Student: The target is a bacterial plasmid stabilization protein, with this sequence: MYTIVVSHSAEKDLERLPNAILKRVVIAIDGLASEPRPSGCKKLKGEKEQLYRVRIGDYRIIYMIADKIQVVDIRRIRHRKEVYE

The starting binder is a nanobody: QVQLQESGGGLVQAGGSLRLSCAASGTISSPNAMGWYRQAPGKERELVAGINRQLTAFYADSVKSRFTISRDNAKNTVYLQMNSLKPEDTAVYYCAAKFWRGIAETYWGQGTQVTVSS

Predicted starting complex, target first:
């Protein structure tokens, strides 16, 4: 089981989600503790951090995996239109 | 350290109603979300309803329109009004409180039995 850590930004993102999305995000985050790389997850390119995303409707859960210490760090939960490249 | 005290379960005839309550103690902070899960014999525990501090509520499809979740943030207490109960709602109902501040933690109640007879 991985430890789930929720960043301050992600905590605030959770507070403003529509109810249907909040339901699915809660389930998805809980699932990351037992499977940090679920079907449909995608590794995001970047030199500094190993970031992943899971798609929930028009929203994305952006997170980092630290396998050695078994941590999943939830960084952001953003609508796809809120993210520039 | 966080303790959840559930109440309101019992035996009821199909079509009847029950109201579950759950108070969280042992914390000064308000849980980011509270909710109810249920587990019938031989089945996995499933989400029934949840509600965050902003009072955004969400429901499993099987209970939508029949169940209403509500929350008193000042008392760290969550309620589940269950109307039009069906035999398939028979399960042990577990209260949950979720904290997302840093390390995410979920605390569970001991469960309360709900039995719906035909």
């Amino acid at each position: 089981m991985y430890t789930i850590v929720v960043s301050h930004s992600a905590e605030k993102d959770l507070e403003r989600l529509p109810n249907a999305i909040l339901k699915r995000v809660v389930i998805a985050i809980d699932g990351l503790a037992s499977e940090p790389r679920p079907s449909g997850c995608k590794k995001l390119k970047g030199e500094k951090e190993q970031l992943y995303r899971v798609r929930i409707g028009d929203y994305r859960i952006i997170y980092m995996i630290a396998d050695k210490i078994q941590v999943v760090d939830i960084r952001r939960i953003r609508h796809r239109k809120e993210v520039y490249e | 350290q966080v303790q959840l005290q559930e109440s309101g379960g019992g035996l009821v005839q199909a079509g009847g109603s029950l109201r579950l309550s759950c108070a969280a103690s042992g914390t000064i902070s308000s849980p980011n979300a509270m909710g109810w899960y249920r587990q019938a014999p031989g089945k996995e525990r499933e989400l029934v309803a949840g509600i965050n501090r902003q009072l955004t509520a969400f429901y499993a499809d099987s209970v939508k329109s029949r169940f209403t979740i509500s929350r008193d943030n000042a008392k760290n207490t969550v309620y589940l009004q269950m109307n039009s109960l069906k035999p398939e709602d028979t399960a042990v109902y577990y209260c949950a409180a979720k904290f997302w501040r840093g390390i995410a933690e979920t605390y569970w109640g001991q469960g309360t039995q709900v039995t719906v007879s035909s």

Where do they meet?

Tutor: The site covers a target strand from Thr3 to Val6 and helical stretches between His8 and Asp30. The binder's CDR3 runs along the strand, while CDR2 lies against the helical surface around Glu15, Asn19, Leu22 and Lys23. Numbering is sequential along each chain and follows no antibody scheme. All structures and binding effects here come from computation, not measurement.

Student: I need a binder at least as good as the starting design, our current lead. Does T56G clear that bar?

Tutor: No, it is predicted to fall far short. Thr56 in CDR2 rests against the target's Asn19 and Leu22, whereas glycine only grazes Asn19. Removing the side chain probably costs that packing and may also loosen the loop.

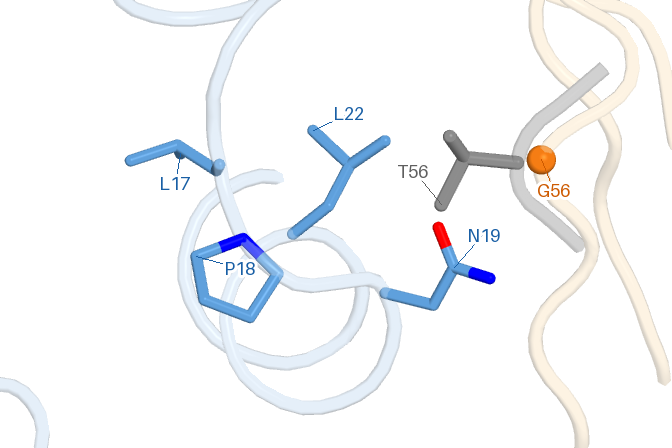
T56G is shown near the target's Leu17, Pro18, Asn19 and Leu22, with the old side chain in gray, the new residue in orange and target residues in blue. Each close-up shows one of several predicted models, with close polar atoms joined by dashes; a bond that most other predictions lack is treated as absent in the text.

Student: Which better describes N32Y: a stronger binder than the current lead, or a weaker one?

Tutor: A much weaker one, by prediction. Asn32 in CDR1 hydrogen-bonds to the target's Glu11. With tyrosine, the complex has no reliable modelled arrangement. The long aromatic side chain may be unable to place its hydroxyl where the short amide reaches.

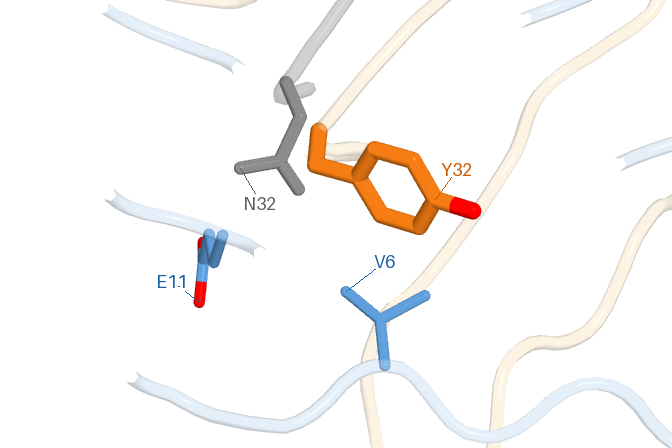
N32Y is shown with the target's Val6 and Glu11.

Student: How would F58K change the binder's engagement with the target?

Tutor: It is expected to weaken engagement greatly. Phe58 in CDR2 lies against the target's Leu22 and Lys23, and the lysine variant cannot be placed with confidence. Losing the broad ring is a plausible cause, and a positive charge beside Lys23 could add to the cost.

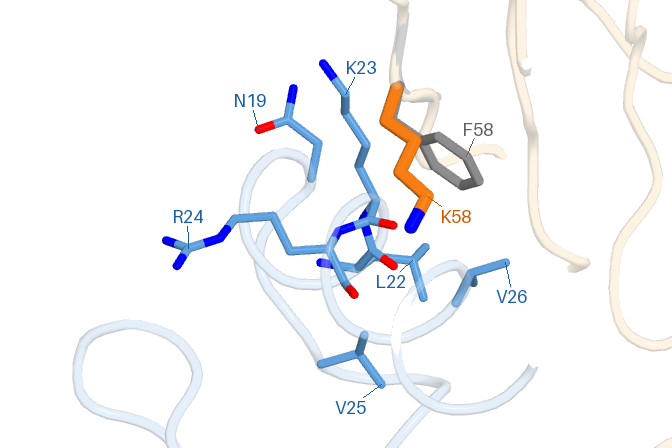
The F58K variant is laid onto the earlier design's pose, with target residues Asn19 and Leu22 through Val26.

Student: Can you tell me whether A57P damages the interface?

Tutor: Yes, predicted binding suffers. The backbone of Ala57 in CDR2 hydrogen-bonds to the target's Asn19, which proline merely brushes. Proline has no backbone NH and restricts the chain's shape, and either could explain the missing bond.

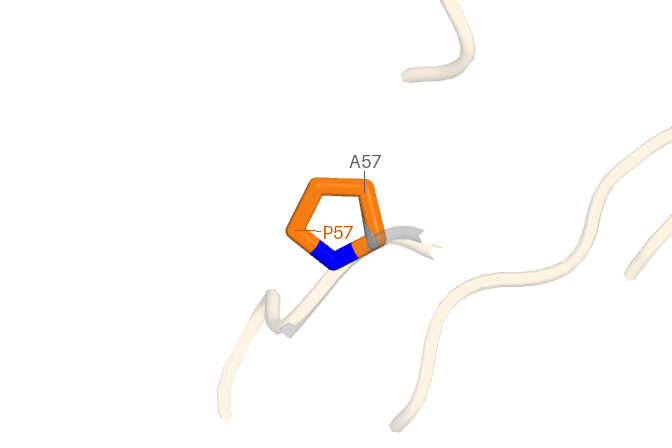
A57P is shown with no target residue close enough to be drawn.

Student: Does G102L at least match the current lead?

Tutor: No, it is predicted to fall well below it. Gly102 in CDR3 makes a backbone-to-backbone hydrogen bond with the target's Val6. Leucine keeps that bond, so the contacts do not explain the drop.

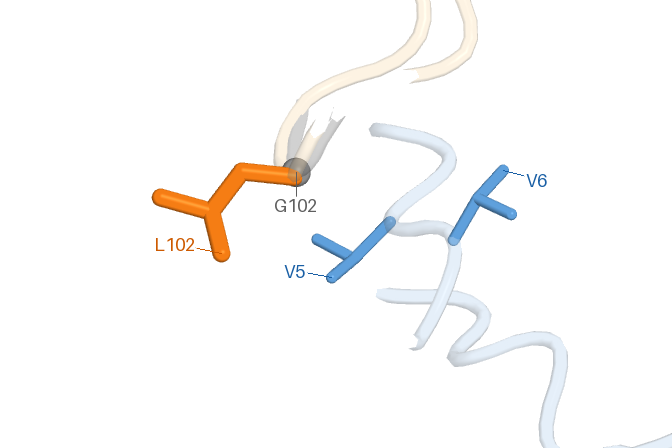
G102L is shown with the target's Val5 and Val6.

Student: Is T56I a stronger binder or a weaker one?

Tutor: A weaker one in the model, though the loss is smaller than with glycine. Isoleucine touches the target's Asn19 and Leu22 just as threonine does, so the contacts give no clear reason. Together, the two variants suggest that this spot favors a side chain with threonine's modest size or its hydroxyl.

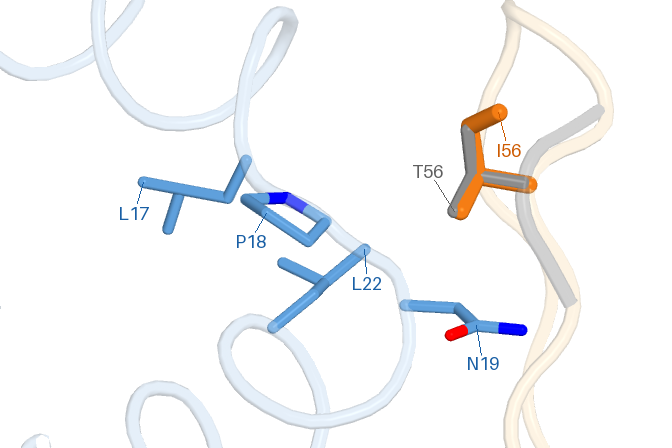
T56I is shown with the target's Leu17, Pro18, Asn19 and Leu22.

Student: What does Q54L do to engagement?

Tutor: It strengthens predicted engagement, and this variant becomes the current lead. Both glutamine and leucine at this CDR2 position pack against the target's Glu15. Glutamate has nonpolar carbons beneath its charged tip, and leucine may cover them without the cost of pulling an amide out of water.

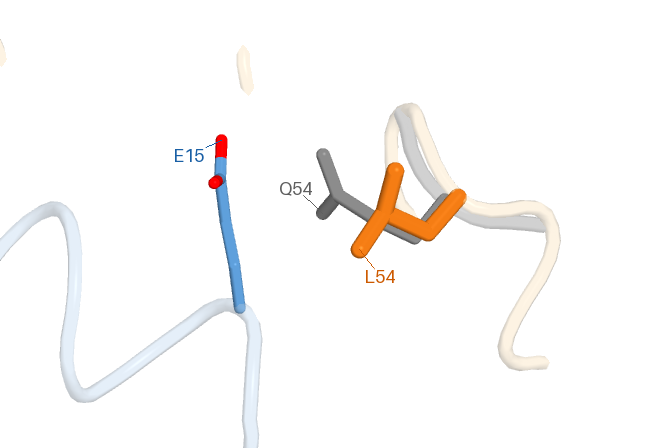
Q54L is shown with the target's Glu15.

Student: Does L54Y, at the same position, harm the interface?

Tutor: Yes, binding is expected to suffer badly. Leu54 sits against the target's Glu15, but with tyrosine the model finds no dependable binding arrangement. A compact aliphatic group seems to suit this spot better than either an amide or a large ring. Leucine stays.

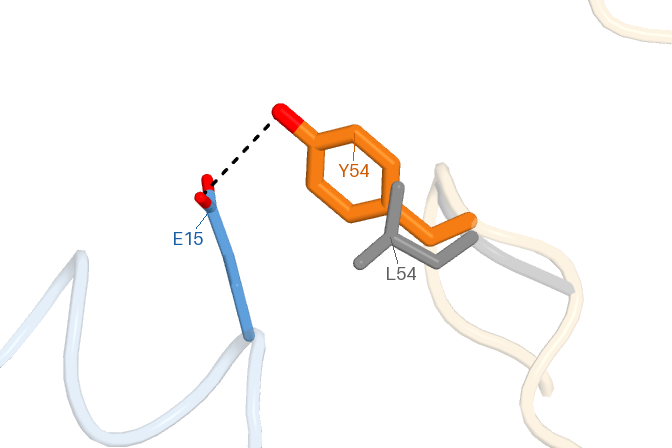
L54Y is shown with the target's Glu15.

Student: Is E105R at least as good as the current lead?

Tutor: Yes, it roughly matches it in predicted binding. Neither glutamate nor arginine at this CDR3 position makes lasting contact with the target, which may be why reversing the charge matters so little. The current lead keeps Glu105.

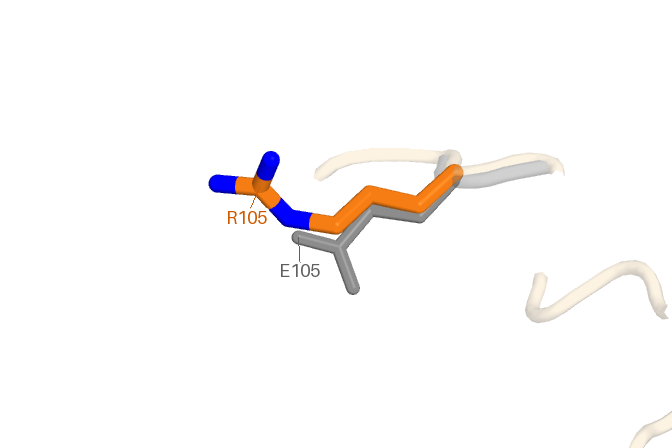
E105R is shown with no target residue near enough to be drawn.

Student: Which describes L55G/W100Y, stronger or weaker?

Tutor: Far weaker, as computed. Trp100 in CDR3 spans the target's Val6, Leu14 and Val26, while the smaller tyrosine reaches only Val6 and Leu14. Position 55 in CDR2 has no stable target contact as either leucine or glycine, though glycine could make the loop floppier. Poorer coverage of the hydrophobic patch is plausible, but the two mutations cannot be judged separately.

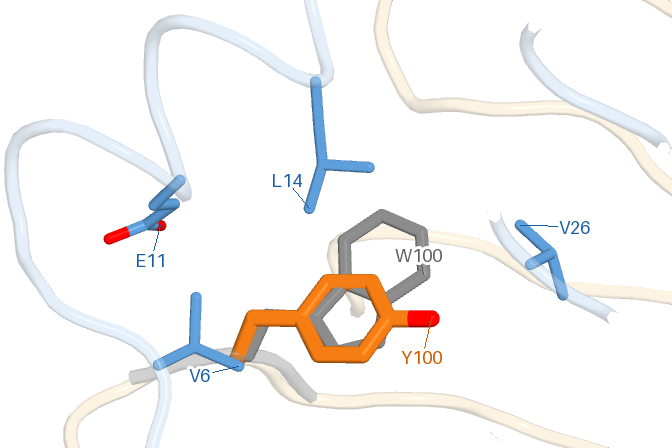
W100Y is shown with the target's Val6, Glu11, Leu14 and Val26.

Student: How would F58L affect engagement?

Tutor: It is predicted to weaken it sharply. The binder's Phe58 covers the target's Leu22 and Lys23, and with leucine the placement becomes uncertain. Since a neutral, hydrophobic replacement fares poorly too, charge is unlikely to be the whole story for F58K. The ring's size and flat shape probably matter.

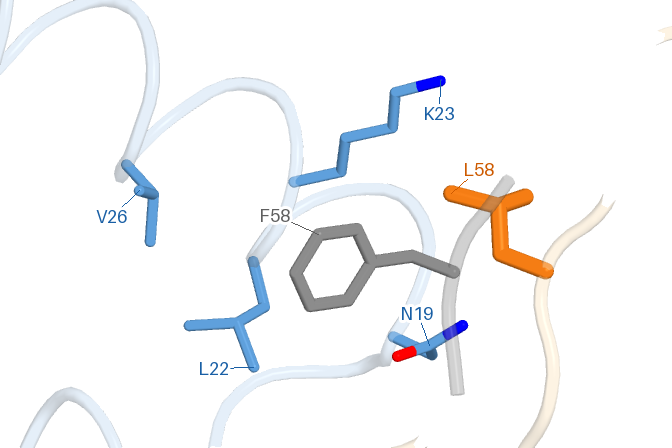
F58L is shown with the target's Asn19, Leu22, Lys23 and Val26.

Student: Would A33I damage the interface?

Tutor: No, it is expected to benefit binding. Ala33 in CDR1 has no consistent target contact, whereas isoleucine reaches the target's Val26, and the binder's Phe58 now touches Val26 too. The larger hydrophobic side chain may fill a gap there. The current lead now carries A33I/Q54L.

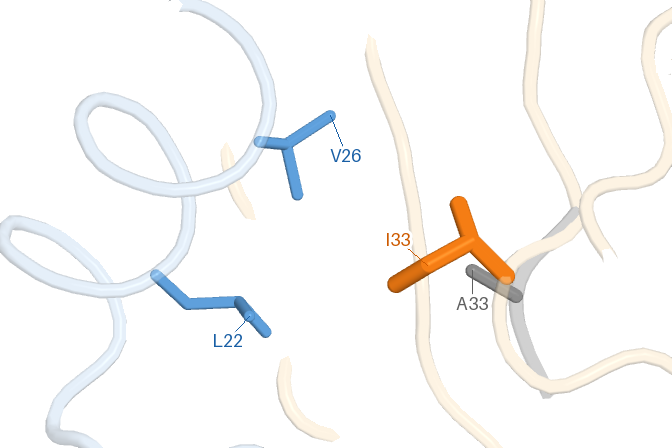
A33I is shown with the target's Leu22 and Val26.

Student: Does Y59L/A104I reach the standard of the current lead?

Tutor: No, the prediction puts it far below. In CDR2, Leu59 keeps the backbone hydrogen bond that Tyr59 makes to the target's Lys23. In CDR3, Ile104 keeps alanine's backbone bond and packing with the target's Ile4 and adds contact with Val6. However, the binder's Ile33 loses touch with Val26. These shifts hardly account for so large a drop, and either mutation could be responsible.

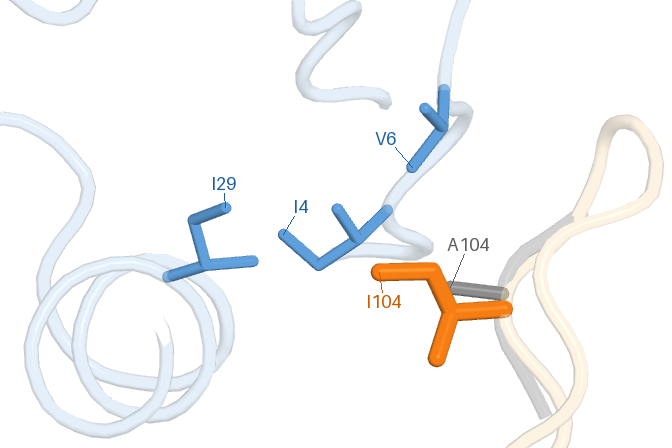
A104I is shown with the target's Ile4, Val6 and Ile29.

Student: And G102P/A104L: a stronger binder or a weaker one?

Tutor: A stronger one, by prediction, and both mutations join the current lead. Leu104 preserves the backbone bond and packing with the target's Ile4. Pro102 gives up glycine's backbone bond to the target's Val6 and only skims Val5 and Val6, but the binder's Arg101 now hydrogen-bonds to the Val6 backbone and packs against that residue. The binder's Trp100 also gains contact with Glu11, while its Ile33, Phe58 and Lys98 lose contact with Val26.

CDR3 appears to settle differently along the strand. Proline may stiffen it in a useful shape that leucine at 102 does not provide, but neither mutation can be credited alone.

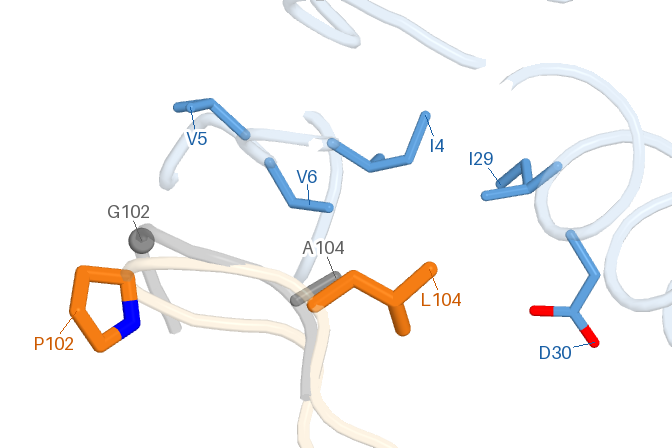
G102P/A104L is shown with the target's Ile4, Val5, Val6, Ile29 and Asp30.

Student: How does N52L change engagement?

Tutor: It greatly weakens modelled engagement. Leucine at this CDR2 position touches the target's Leu22, as asparagine does, but its neighbors shift. The binder's Arg53 loses its salt bridge to Glu15, and Thr56 comes away from Asn19 and Leu22, although framework Leu47 gains contact with Lys23. Asparagine's small polar side chain may help hold the loop in shape.

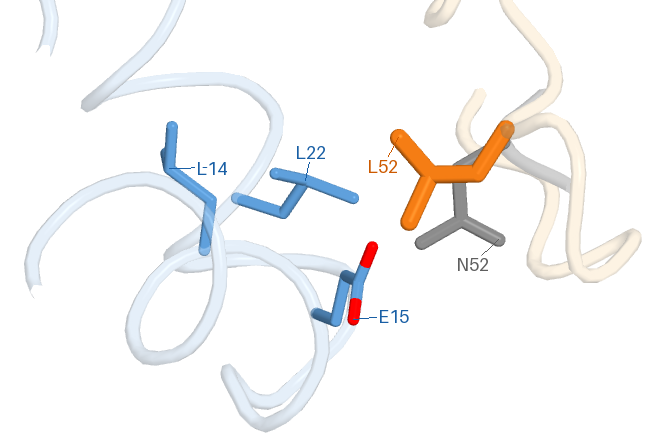
N52L is shown with the target's Leu14, Glu15 and Leu22.

Student: Does F58L damage the interface when made in the current lead?

Tutor: Yes, predicted binding again suffers heavily. Leu58 keeps contact with the target's Lys23 but loses Leu22. Other binder-to-target contacts go as well: Leu47 with Ile27, Asn52 with Leu22, and Leu54 with Glu15. The binder's Lys98 does regain Val26. The phenylalanine ring seems to help seat this whole side of the binder.

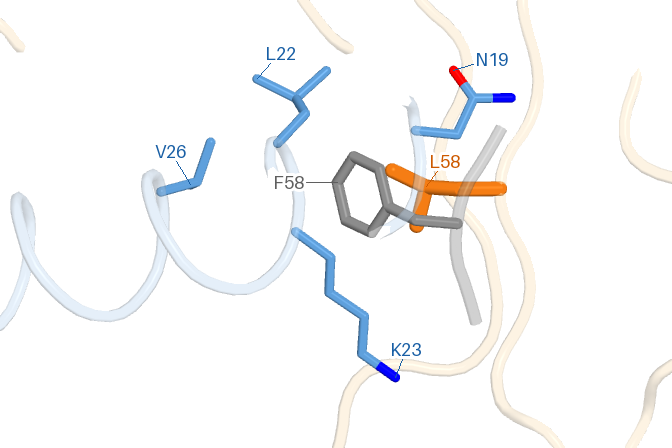
F58L is shown in this background with the target's Asn19, Leu22, Lys23 and Val26.

Student: Which design is best overall?

Tutor: The one carrying A33I/Q54L/G102P/A104L. It is predicted to bind far better than the starting design, with a confidently modelled interface. Its sequence is: QVQLQESGGGLVQAGGSLRLSCAASGTISSPNIMGWYRQAPGKERELVAGINRLLTAFYADSVKSRFTISRDNAKNTVYLQMNSLKPEDTAVYYCAAKFWRPILETYWGQGTQVTVSS

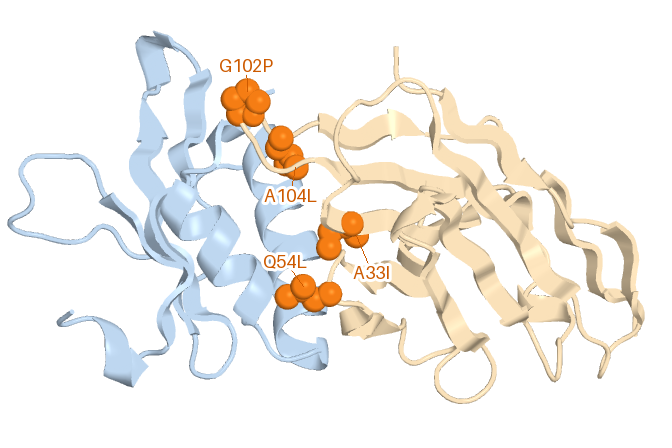
The whole final complex is shown with the target in pale blue, the binder in pale orange and the side chains that differ from the start as orange spheres.

Student: So what does this target want from a binder?

Tutor: On the helical surface, the predictions favor phenylalanine at binder position 58 over the target's Leu22 and Lys23, threonine at 56, leucine at 54, and asparagines at 32 and 52. Binder positions 57 and 59 supply backbone bonds to Asn19 and Lys23. The binder's Arg53, Asp61 and Lys98 form salt bridges with Glu15, Lys23 and Asp30, though no variant tests them. Isoleucine is favored over alanine at 33, even though its Val26 contact is absent from the final model.

Toward the strand, they favor the binder's broad Trp100 across Val6, Leu14 and Val26, and Pro102 together with Leu104. In that arrangement, Arg101 and Leu104 hydrogen-bond to the target's backbone at Val6 and Ile4.

The predictions argue against tyrosine at 32 or 54, leucine at 52 or 102, glycine or isoleucine at 56, proline at 57, and lysine or leucine at 58, as well as the pairs L55G/W100Y and Y59L/A104I. They favor added hydrophobic bulk only where it fits and the surrounding loop stays seated.